The target was Group-specific protein.

Target sequence: MQYNVLEQLIKSLSALSPEKKREIVAVDLHDIYESAERFEKILENIMDSQHSKEDLIDALIEVEIELDHINWHYKSLKKKLKILMKD

Starting nanobody sequence: QVQLVETGGGLVQPGGSLRLSCTASGFTRRNVLDNWVRQAPGKGLEWLSGITARFGFTYYADSVKGRFTISRDNAKNTLYLQMNSLQPDDTAVYFCAKGVLIRSGSGGLQFETIWGQGTQVTVSS

All structures and binding outcomes were predicted from modeled complexes, not measured.

The binder was altered by S106N, and its predicted grip on the target stayed about the same. Neither serine nor asparagine at this CDR3 position made lasting contact with the target, and the starting design remained the template.

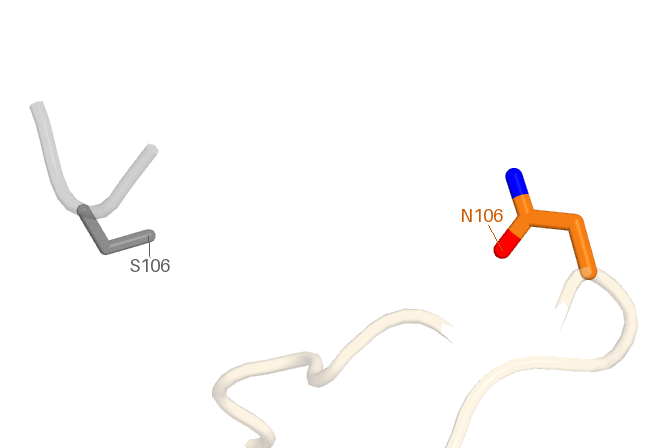
S106N, with the old side chain gray and the new one orange; target residues, blue in other close-ups, are too distant to appear. Dashes in these pictures mark polar contacts in a single prediction; only those that persist from model to model count as bonds in the text.

The predicted verdict on G105P with S106G was steady binding. Both CDR3 positions stayed out of the interface, which probably explains why the change was tolerated. Neither mutation was kept.

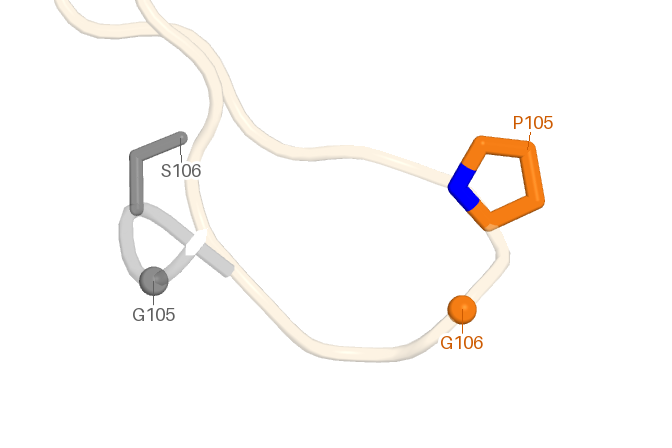
G105P and S106G, with no target residue near enough to draw.

F57E and L109Y were tried together, and modeled binding dropped. In the template, Phe57 of CDR2 lay against target Arg38, Lys41 and Ile42, and Leu109 of CDR3 against target Ile61 and Glu64. The variant could not be placed reliably on the target, so neither mutation could be singled out.

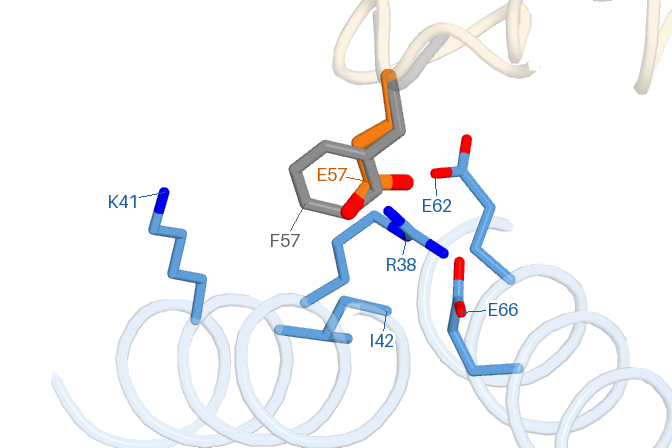
F57E overlaid on the template's pose, near target Arg38, Lys41 and Ile42.

Altering the binder by R54P loosened its predicted grip. Arg54 of CDR2 had formed a salt bridge with target Asp55, rested against Asp58 and hydrogen-bonded to Glu62 through its backbone. The variant's pose was uncertain, but proline lacks both the charge and the backbone NH, a likely reason for the loss.

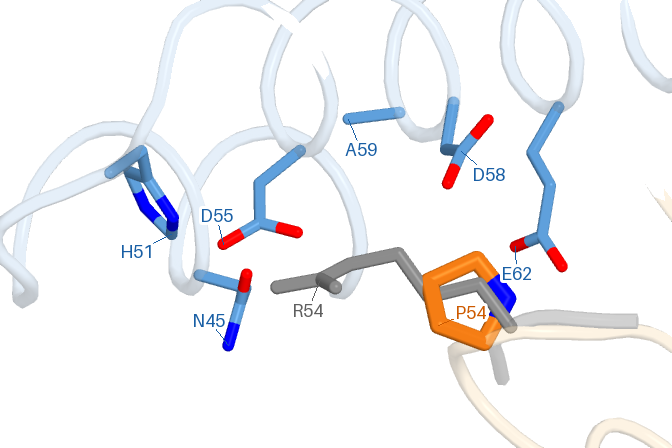
R54P beside target Asp55, Asp58 and Glu62.

For L33Y with L101R, the computed verdict was greatly improved binding. Neither leucine had engaged the target consistently. Tyr33 in CDR1 now lay against target Ile65 and hydrogen-bonded to His69. Arg101 in CDR3 formed salt bridges with target Glu54 and Asp58, hydrogen-bonded to the Glu54 backbone and leaned on Ile57. Elsewhere, binder Trp47, Thr52 and Arg54 gained contacts with target His69, Ile65 and His51, respectively.

Both new side chains are long and polar at the tip, which plausibly suits a helix that mixes isoleucines with polar and acidic residues. Their separate contributions were unresolved, and the variant became the template.

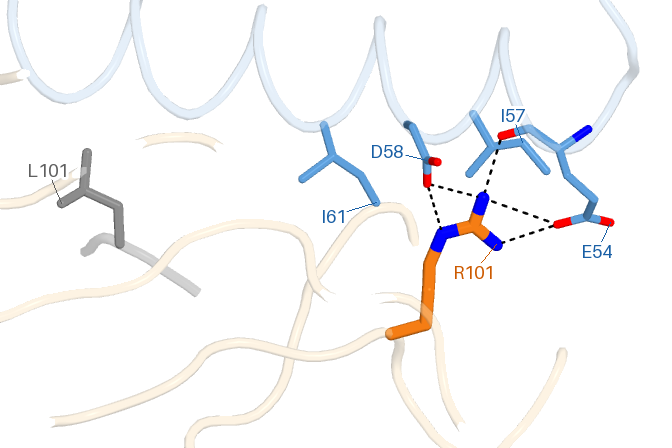
L101R beside target Glu54, Ile57, Asp58 and Ile61.

When Y33M and R101S were tried, modeled binding fell sharply. Neither new residue held on to the target, the pose shifted, and binder Arg30 lost its salt bridge with target Asp55. Methionine has no hydroxyl to offer target His69, and serine is short and neutral, so both probably fell short of the template's chemistry.

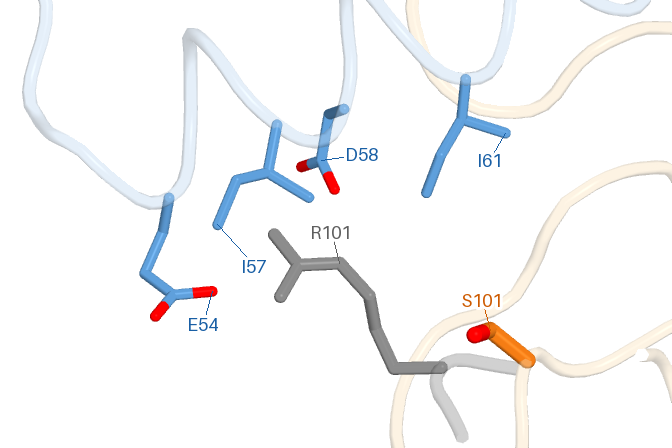
R101S near target Glu54, Ile57 and Asp58.

The binder was altered by Y33H and F57S, which weakened its predicted hold. His33 only grazed target Ile65 and lacked the bond to His69. Ser57 brushed target Arg38 and Glu66 but left Lys41 and Ile42 uncovered. Both smaller side chains appeared to underfill their sites.

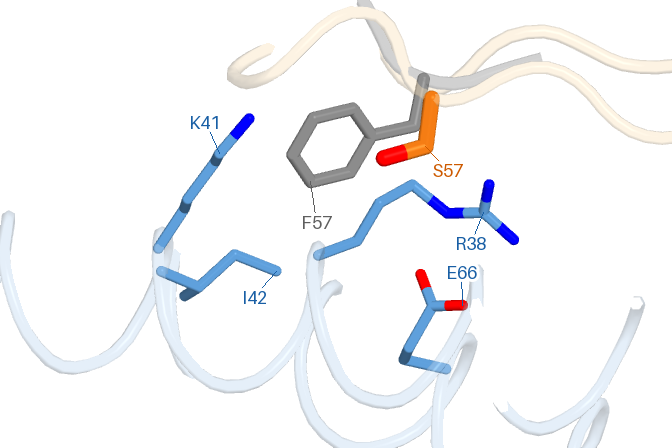
F57S with target Arg38, Lys41, Ile42 and Glu66.

The predicted verdict on R54K with R101L was much worse binding. Lys54 kept the backbone bond to target Glu62 but lost the template's hydrogen bonds to target Asn45 and His51 and its salt bridge with Asp55. Leu101 gave up its position's salt bridges and scarcely reached target Ile61. Lysine apparently could not reproduce the bonding of arginine's branched tip, although its share of the decline was unknown.

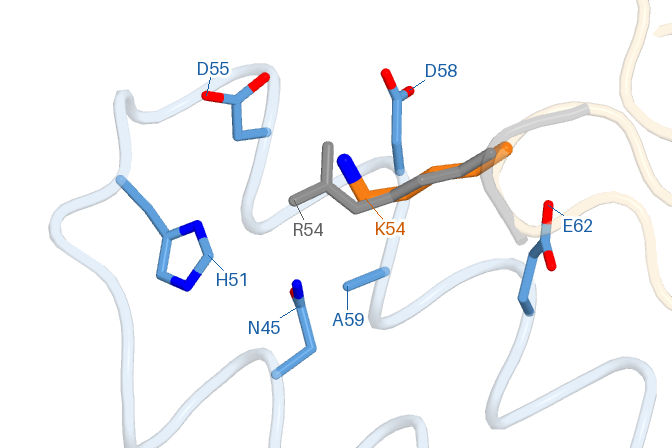
R54K among target Asn45, His51, Asp55 and Glu62.

F55M was tried, and binding rose in the model. Phe55 in CDR2 had rested against target Ile42, Asn45, Ala59 and Glu62. Met55 kept Ile42, Asn45 and the backbone bond to Glu62, and traded the remaining packing for Lys41. The neighboring binder Arg54 rearranged, losing its salt bridge with target Asp55 and contact with Asp58 while bonding to the Asp55 backbone and settling against Glu62. Flexible methionine may fit between the target helices more easily than a rigid ring, though these exchanges did not clearly explain the gain. F55M joined L33Y and L101R in the template.

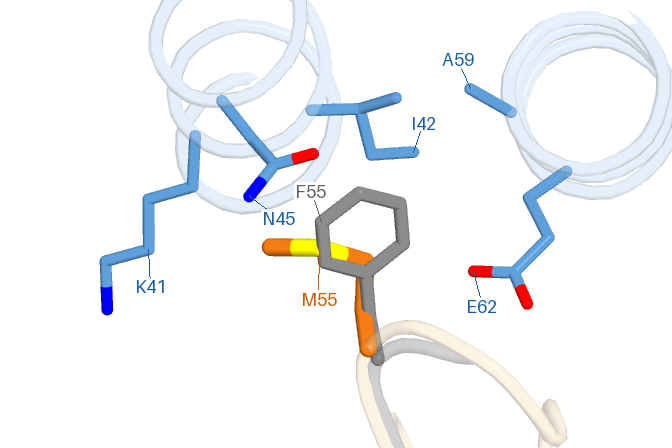
F55M among target Lys41, Ile42, Asn45, Ala59 and Glu62.

Altering the binder by F57Y and R101K greatly loosened its predicted grip. Tyr57 lost contact with target Lys41. Lys101 still paired with target Glu54 and Asp58 but moved from Ile57 to Ile61, and binder Arg30 lost its contacts with target Glu54 and Asp55. Preserving the ring and the charge was therefore insufficient, and either mutation could have been responsible.

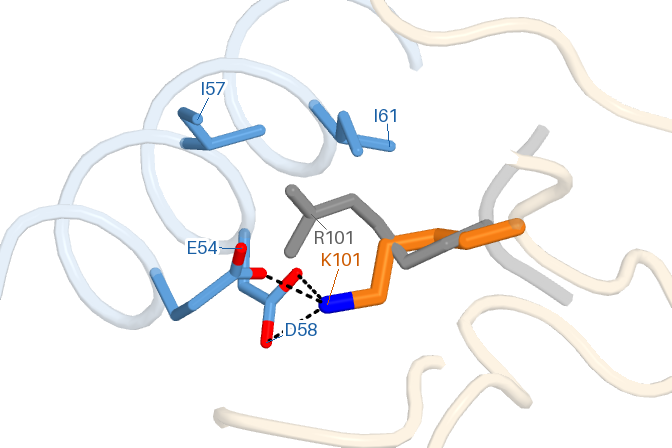
R101K beside target Glu54, Ile57, Asp58 and Ile61.

For T52I with T58I, both in CDR2, the computed verdict was much weaker binding. Ile52 still touched target Glu62 and Ile65 but had no hydroxyl to bond with Glu62, and binder Val32, Tyr33 and Trp47 lost packing. Thr58 had only skimmed target Arg38, and Ile58 made no lasting contact, so position 52 was the likelier, though unproven, cause.

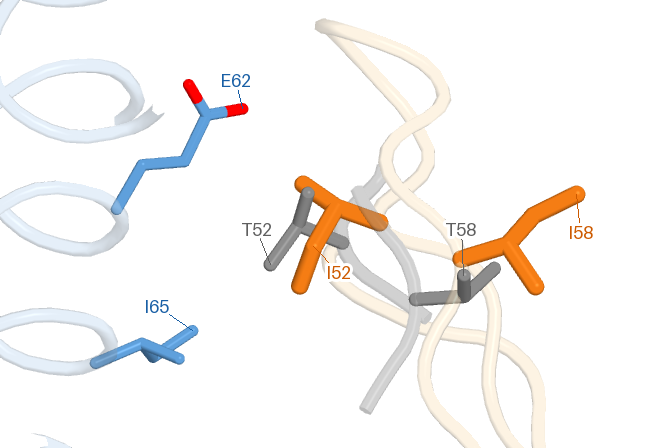
T52I and T58I with target Glu62 and Ile65.

Y33T and R101Y were tried, and modeled binding dropped steeply. Thr33 hardly reached target Ile65, Tyr101 found no stable partner, and the pose shifted. The loss of the bond to target His69 and the salt bridges to Glu54 and Asp58 probably outweighed new packing by binder Asn31 and Arg54 against target Asp58.

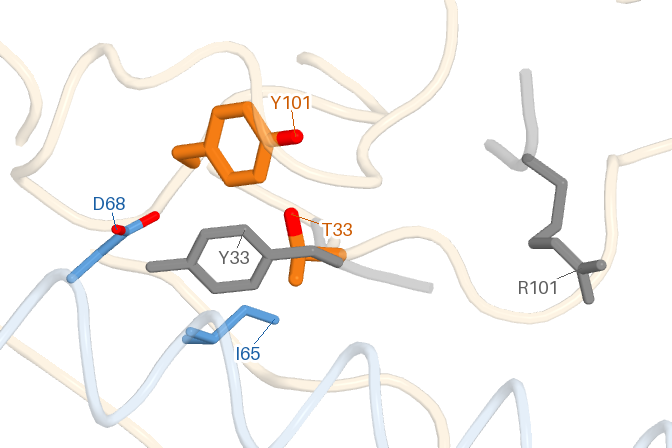
R101Y and Y33T with target Ile65 and Asp68.

The binder was altered by T52N, and its predicted hold became far weaker. Asn52 still hydrogen-bonded to target Glu62 but no longer packed against it or Ile65, and binder Ala53 lost its backbone bond to that glutamate. Together with the Ile52 variant, this suggested that the site favors threonine's compact combination of a hydroxyl and a methyl group.

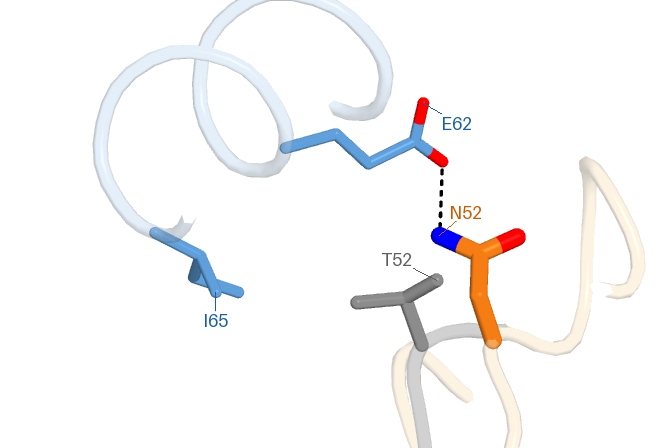
T52N beside target Glu62 and Ile65.

The predicted verdict on Y33V with F57Y was greatly worsened binding. Val33, short and unable to hydrogen-bond through its side chain, engaged neither target Ile65 nor His69. Tyr57 again missed target Lys41, and binder Thr52 lost its bond to target Glu62. As with the other replacements of Tyr33, binder Trp47 parted from target His69, suggesting that the tyrosine supports this framework contact.

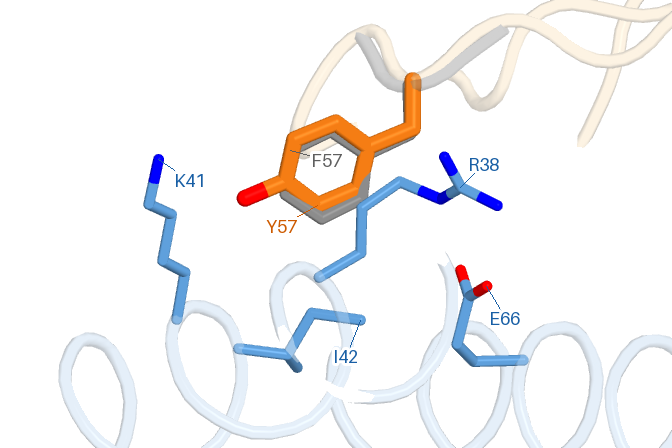
F57Y near target Arg38, Lys41 and Ile42.

When R101L and Q110T were tried in CDR3, computed binding fell sharply. Leu101 lay against target Ile57 and Ile61 but could not pair with Glu54 or Asp58. Thr110 lost the hydrogen bond that the longer glutamine had made to target Glu64. Hydrophobic contact apparently did not compensate for these polar interactions.

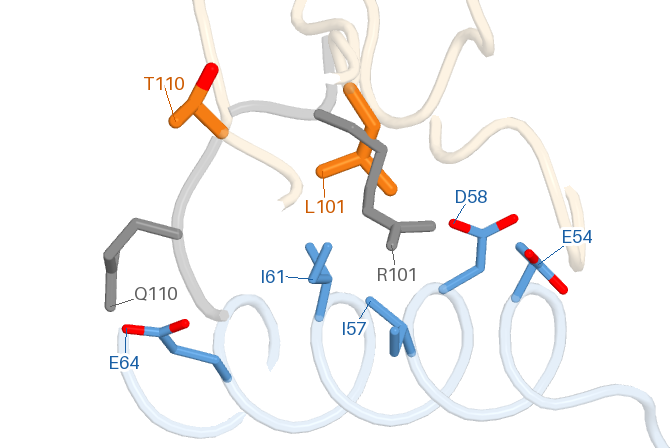
R101L and Q110T with target Glu54, Ile57, Asp58, Ile61 and Glu64.

Altering the binder by F57I loosened its predicted grip. Ile57 retained target Arg38 and Ile42 but not Lys41, while binder Ala53 and Arg54 lost hydrogen bonds to target Glu62 and His51, respectively. A branched aliphatic side chain seemed to cover this patch less fully than a flat ring.

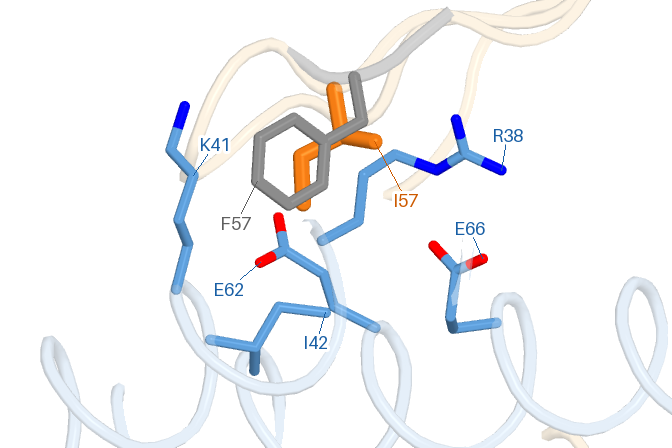
F57I beside target Arg38, Lys41 and Ile42.

For F57Q, the computed verdict was far worse binding. No dependable pose emerged, so the new contacts were unknown. Polar glutamine may be poorly suited to covering target Ile42 and the hydrocarbon stems of Arg38 and Lys41.

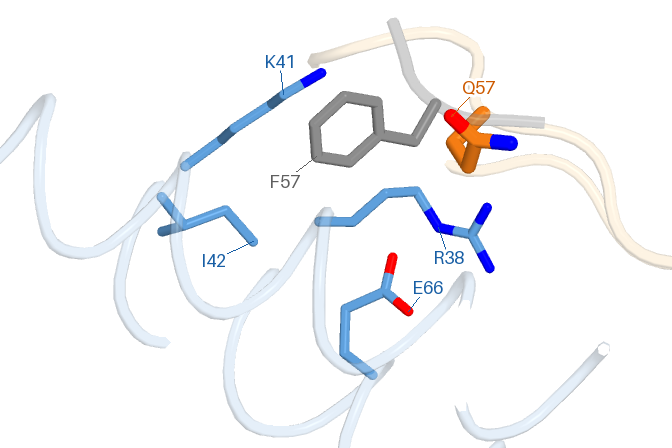
F57Q with target Arg38, Lys41, Ile42 and Glu66.

The best design carried L33Y, F55M and L101R. It was predicted to bind far better than the starting nanobody, with moderate confidence in the modeled interface.

Final sequence: QVQLVETGGGLVQPGGSLRLSCTASGFTRRNVYDNWVRQAPGKGLEWLSGITARMGFTYYADSVKGRFTISRDNAKNTLYLQMNSLQPDDTAVYFCAKGVRIRSGSGGLQFETIWGQGTQVTVSS

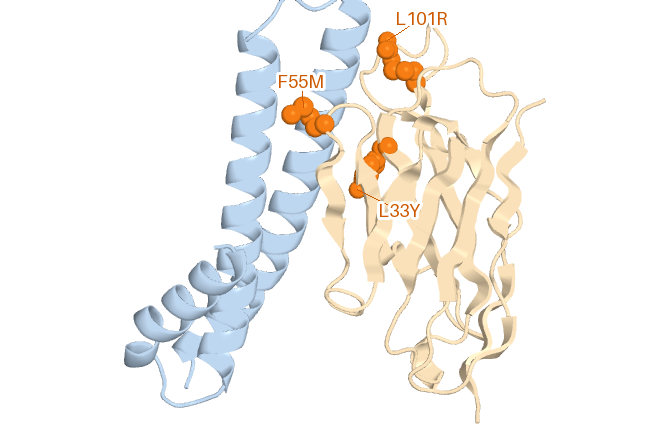
The whole final complex, with the target pale blue, the binder pale orange and the L33Y, F55M and L101R side chains as orange spheres.

Overall, the predictions favored a binder that covered the target's exposed isoleucines while bonding to the polar residues beside them. Binder Tyr33 and Arg101 did so as a pair, supplying a hydroxyl-bearing ring for target Ile65 and His69 and a long cation for Glu54, Ile57 and Asp58. In CDR2, the models preferred compact Thr52 at target Glu62, hydrogen-bonding Arg54 near Asn45 and His51, flexible Met55 against Lys41 and Ile42, and the plain ring of Phe57 across Arg38, Lys41 and Ile42. The backbone of binder residues 53 to 55 also held target Glu62, whereas the mutations at binder positions 105 and 106 made little difference.

The predictions disfavored proline at binder position 54, polar or aliphatic replacements at 57, and side chains at 52 that provided only packing or only a hydrogen bond. Every variant that shortened Tyr33 or replaced Arg101 also fared worse in the models, although each carried a second mutation.